Side chain substitutions in a nanobody against a tetratricopeptide repeat protein

The target is a tetratricopeptide repeat protein from Cryobacterium.

Target sequence, possibly one domain of the protein: MHEWTRLAAYARQHRGKVYFDQGNFDGALADFTAAVFLREKDGADADELDSSLLAVAVVESHIAARGLPA

Starting nanobody, numbered sequentially along the chain: EVQLVESGGGVVQPGGSLRLSCAASGFTFSDYAMYWYRQAAGIERELIASITTDGSTEYVDSVKGRFTISRDNSENTMYLQMNSLRAEDTGLYYCAKLLPSLRRLSLSSARDKYVWGQGTLVTVSS

Every structure and outcome here is a computed prediction, with nothing measured in the lab.

The first design makes the substitution S50R in the binder's CDR2, and its predicted hold on the target is looser than that of the starting sequence, our reference until something outranks it. S50 only grazes the target's T33 and F37. With arginine there, the binder has no reliable placement on the target, so its new contacts cannot be read. A long, charged side chain probably fits poorly in a space that serine occupies beside an aromatic ring.

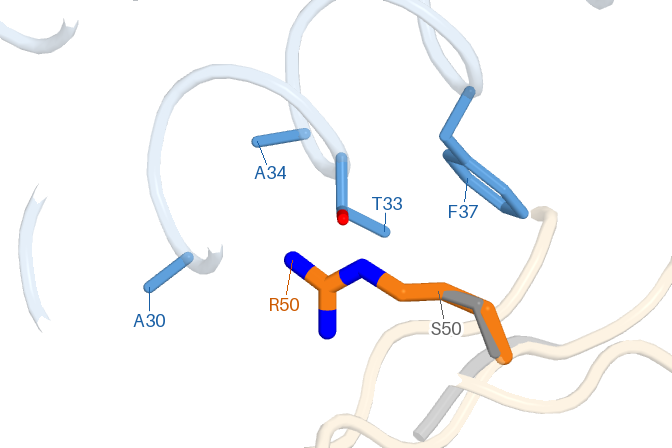
S50R near target residues A30, T33, A34 and F37, with the old side chain in gray, the new one in orange and the target's residues in blue. In every panel, a dashed line is a polar contact in that particular model; the text goes by what most predictions agree on, which may be fewer bonds.

T53Q/L98D is likely to be very detrimental to binding, relative to the reference. The binder's T53, in CDR2, hydrogen bonds to the target's D26 and rests against L29, while L98, in CDR3, lies on the target's L53 and V56. The variant yields no trustworthy complex. Putting a carboxylate against two hydrophobic side chains is usually costly, and glutamine may be too long to stand in for threonine, but this design cannot divide the blame between them.

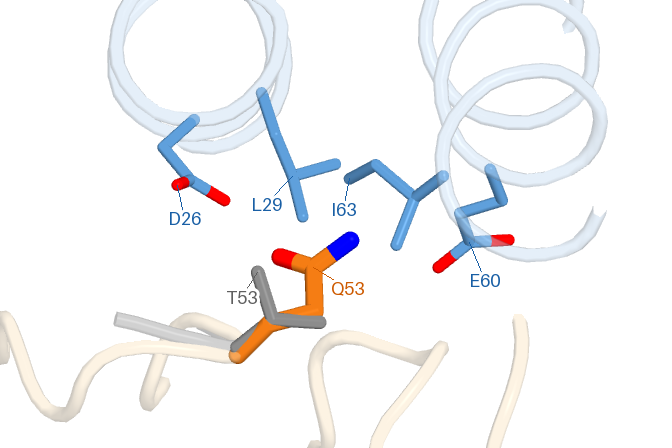
T53Q, laid onto the reference pose, with target residues D26, L29, E60 and I63.

The A33L variant is expected to bind much more weakly than the reference. A33, in the binder's CDR1, makes a backbone hydrogen bond with the target's E60. Leucine could in principle keep such a bond, yet the modelled complex becomes uncertain. A plausible reading is that the loop lies close to the target here, and a larger side chain pushes the two apart.

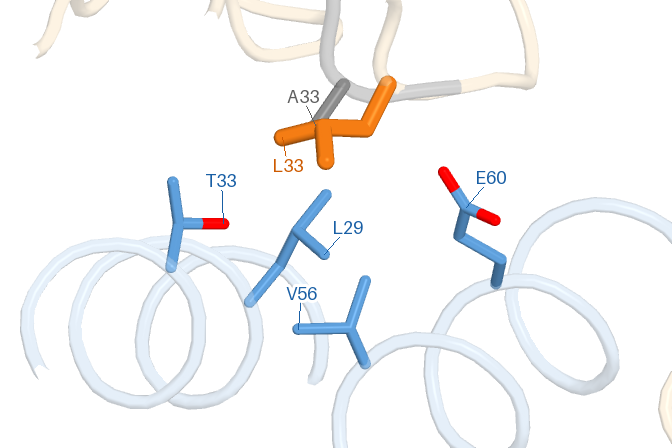
A33L with target residues L29, T33, V56 and E60.

With A33I/Y114R in place, the target is predicted to be engaged less well than by the reference. Isoleucine adds branched bulk at the binder position that bonds to the target's E60, and arginine replaces a CDR3 tyrosine that leans on the target's L53. Neither new side chain can be placed with confidence. Crowding at position 33 would agree with A33L, although this loss is smaller and the pair alone does not say which substitution causes it.

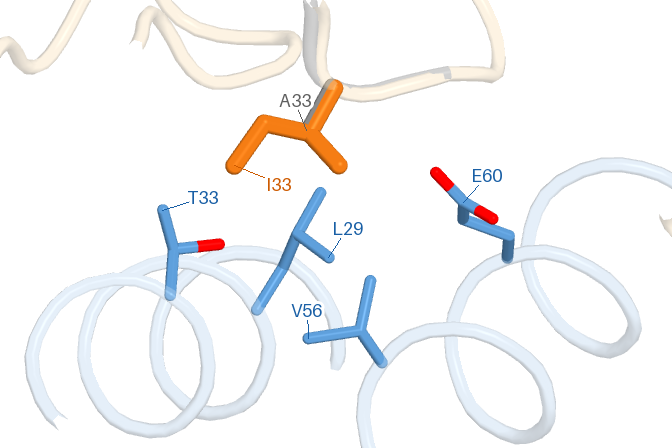
A33I with target residues L29, T33, V56 and E60.

The next substitution is R104Y, in CDR3, and the modelled hold on the target is tighter. Arginine only brushes the target's L54. Tyrosine settles against both L53 and L54 and forms a hydrogen bond to the backbone of the target's D50. This leucine-bearing stretch of helix presumably prefers a neutral, largely nonpolar partner to a charged one. R104Y is carried forward, and this design becomes the reference.

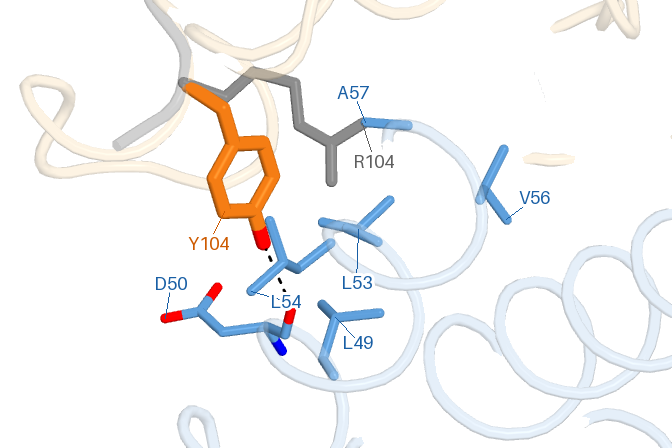
R104Y with target residues L49, D50, L53, L54, V56 and A57.

Y59P is likely to do binding a great deal of harm compared with the new reference. The binder's Y59, in CDR2, has only marginal contact with the target's F37, so lost contact hardly explains why the proline variant has no dependable pose. The cause may lie within the nanobody. Proline restricts the backbone and removes an amide hydrogen, which could disturb the neighbors: E58 forms a salt bridge with the target's R12, and both E58 and V60 touch F37.

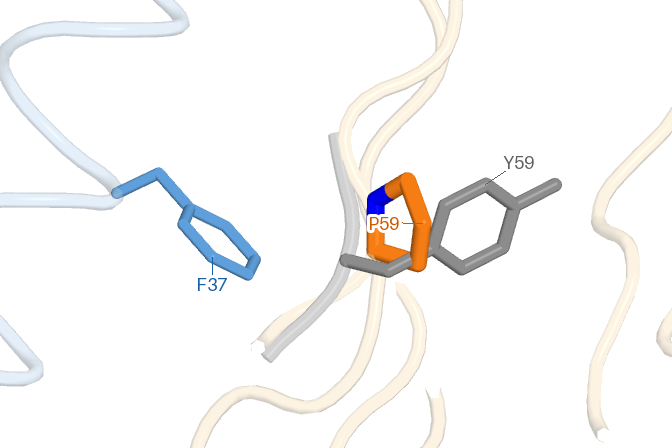
Y59P, laid onto the reference pose, with target residue F37.

The D31I variant is expected to show weaker binding than the reference. In CDR1, aspartate sits against the target's I63 and A64, and isoleucine touches the same two residues. A nonpolar side chain might seem the natural match for them, and the contacts do not explain why it fares worse. Aspartate may simply suit the loop, or its exposure to water, better.

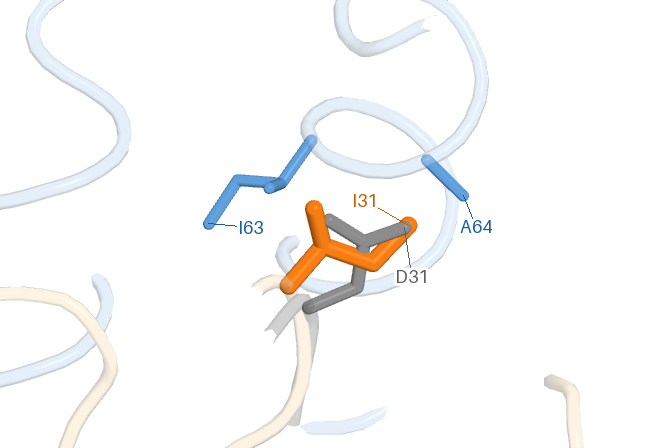
D31I with target residues I63 and A64.

With Y35I, the binder is predicted to engage the target far less well than the reference does. Y35, at the end of CDR1, presses against the target's T33, and the isoleucine variant finds no convincing way to dock. Isoleucine is hydrophobic too, but it is shorter and branches close to the backbone. The reach and flat shape of the ring may be what this position needs.

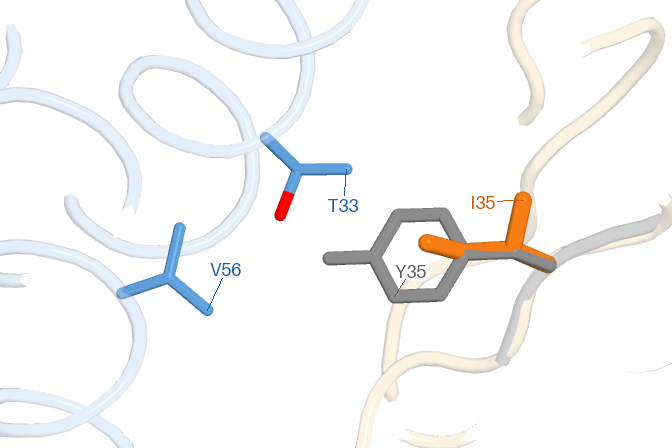
Y35I, laid onto the reference pose, with target residues T33 and V56.

S101L/Y104W, both in CDR3, is predicted to benefit binding relative to the reference. S101 touches the target's A57, and leucine keeps that contact while extending to V58. At binder position 104, tryptophan gives up tyrosine's hydrogen bond to the target's D50 backbone, stays on L53 and L54, and adds A57. Wider nonpolar coverage of this helix is a reasonable explanation, though neither substitution can claim the gain alone. Both are carried into the new reference.

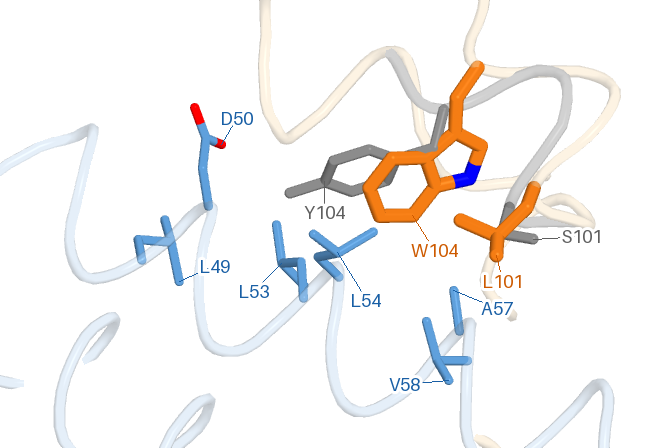
Y104W and S101L with target residues L49, D50, L53, L54, A57 and V58.

The Y32K variant is expected to bind on par with the reference. The binder's Y32, in CDR1, lies against the target's E60, and lysine preserves that contact while adding a salt bridge to it. Charge pairs near a protein's surface often gain little, because both partners must give up some contact with water, and that may be the case here. The reference keeps Y32.

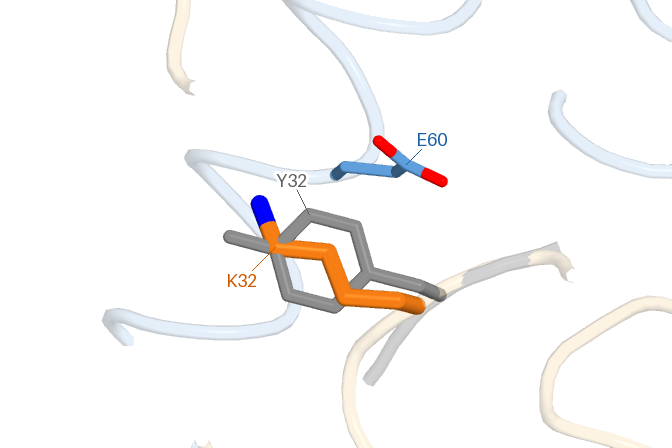
Y32K with target residue E60.

With L98Q in place, modelled engagement of the target is far worse than for the reference. Glutamine still touches the target's L53 and V56, as leucine does, and even hydrogen bonds to the L53 backbone. Elsewhere, the salt bridge between the binder's R111 and the target's E40 disappears. The new bond apparently fails to pay for placing a polar amide on a hydrophobic patch. The earlier design containing L98D is consistent with a need for a nonpolar side chain here.

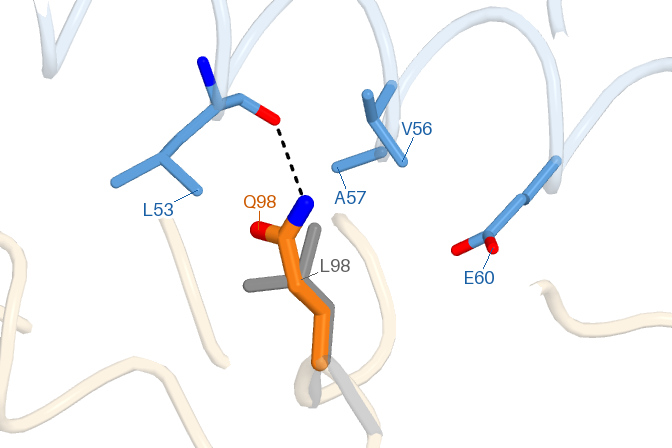
L98Q with target residues L53, V56, A57 and E60.

For T53W, the computed hold on the target is much looser. Tryptophan retains a hydrogen bond to the target's D26 and the contact with L29, and it adds packing against D26 and I63, so the contacts alone do not account for the loss. One possibility is that fitting so large a ring strains CDR2 or shifts the binder's seating. A preference for a compact residue would also fit the design containing T53Q.

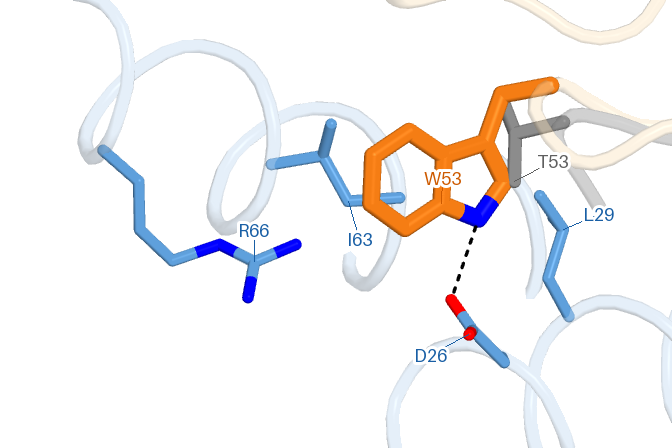
T53W with target residues D26, L29, I63 and R66.

Y114R, now on its own, is likely to be neutral for binding. Arginine keeps tyrosine's contact with the target's L53 and forms a salt bridge with E40, while the binder's L101 picks up the target's S61. However, the binder's R111 loses its own bridge to E40, so one arginine seems merely to take over from another. The reference keeps Y114. This result also points toward A33I as the trouble in A33I/Y114R, with the caveat that CDR3 has changed since that design.

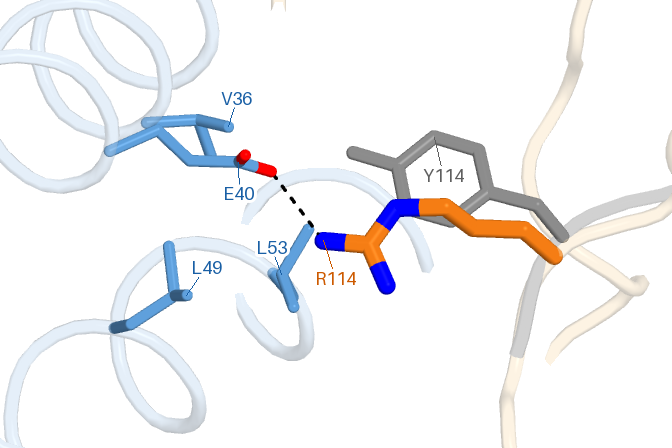
Y114R with target residues V36, E40, L49 and L53.

The W104V variant is expected to show stronger binding than the reference. Tryptophan covers the target's L53, L54 and A57, whereas valine touches only A57. Other CDR3 residues gain contacts, however: the binder's L98 now reaches A57, and L105 meets L54. The smaller side chain may let the whole loop settle more snugly on the helix. Read alongside R104Y, this suggests that position 104 benefits from nonpolar character and needs no large ring, at least with L101 present. The design with V104 becomes the reference.

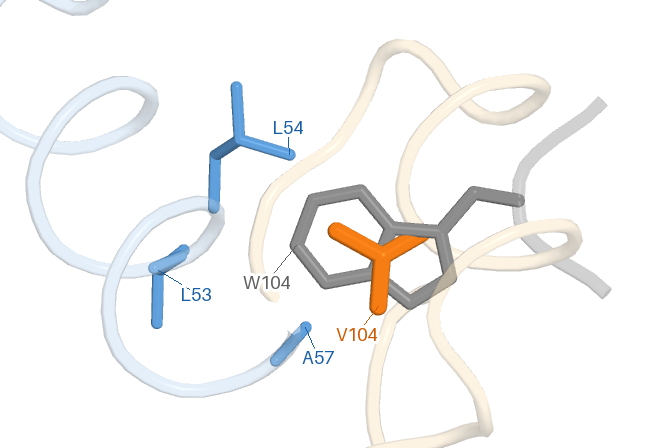
W104V with target residues L53, L54 and A57.

With A33W/S50L, the target is predicted to be engaged far worse than by the reference. In that reference, the binder's A33 touches the target's L29 as well as making its backbone bond with E60, and S50 rests on the target's F37. Enlarging both leaves no credible docked arrangement. Their effects cannot be separated, but every design with a bigger residue at either position loses ground, which suggests that both sites are short of room.

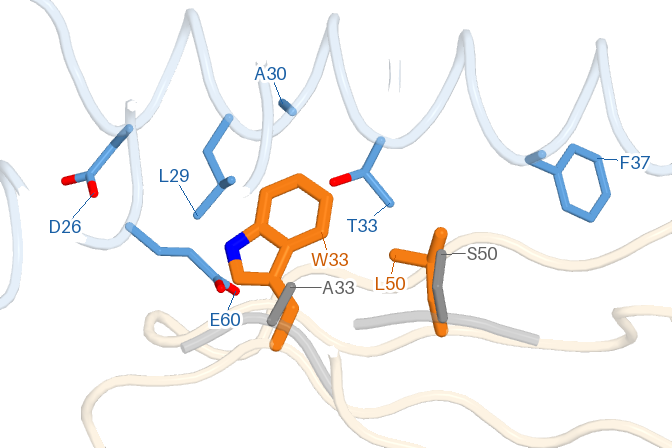
A33W and S50L with target residues D26, L29, A30, T33, F37 and E60.

The substitutions Y35V/Y59F give a much looser predicted hold on the target. Valine at binder position 35 loses tyrosine's contact with the target's T33 and finds no lasting replacement. Phenylalanine at 59 skims the target's F37 just as tyrosine does, and the binder's T52 gains a contact with the target's A30. Y35V is the likelier cause, given the result for Y35I and the mildness of removing a hydroxyl, but Y59F is not tested alone.

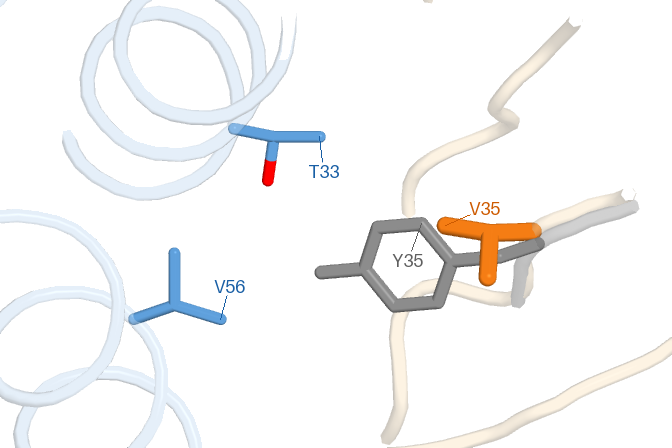
Y35V with target residues T33 and V56.

The best design overall is the starting nanobody with S101L/R104V, and its predicted binding ranks far above that of the start.

Its sequence is: EVQLVESGGGVVQPGGSLRLSCAASGFTFSDYAMYWYRQAAGIERELIASITTDGSTEYVDSVKGRFTISRDNSENTMYLQMNSLRAEDTGLYYCAKLLPLLRVLSLSSARDKYVWGQGTLVTVSS

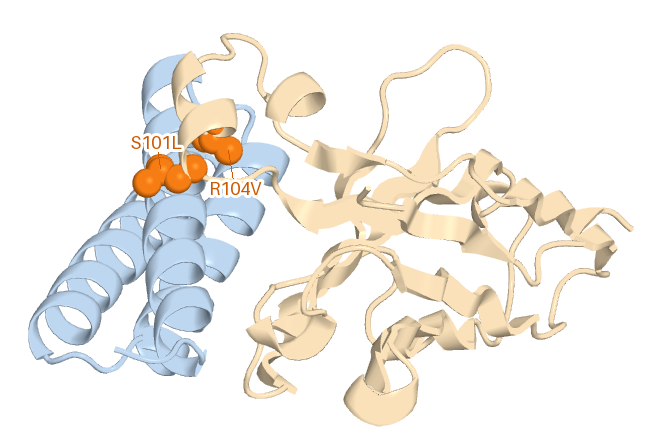
The whole final complex, with the target in pale blue, the binder in pale orange and the substituted side chains L101 and V104 as orange spheres.

The predictions favor a binder that covers the target's hydrophobic stretch of L53, L54, V56, A57 and V58 with nonpolar CDR3 side chains. Leucines at binder positions 98, 101 and 105 and a compact valine at 104 do this in the best design, with Y114 also on L53. Around the target's L29, T33 and F37, they favor a close fit from small residues at binder positions 33 and 50, tyrosine at 35, and threonine at 53, which also hydrogen bonds to the target's D26. The binder's L47, T52 and V60 add packing there, though none of them is varied.

Polar contacts complete the modelled interface. The binder's E58, D61, R111 and K113 pair with the target's R12, K41, E40 and D50, respectively, and the binder's Y37 hydrogen bonds to E40, although their individual worth is untested. Aspartate is preferred to isoleucine at binder position 31, while position 32 accepts tyrosine or lysine and position 114 accepts tyrosine or arginine.

The predictions argue against extra bulk at binder positions 33, 50 and 53, a polar or charged residue at 98, a short branched one at 35, and proline at 59. An added hydrogen bond or salt bridge is no guarantee of a better design. What they reward on this target is nonpolar contact from CDR3, with side chains sized so that their neighbors can reach the helix too.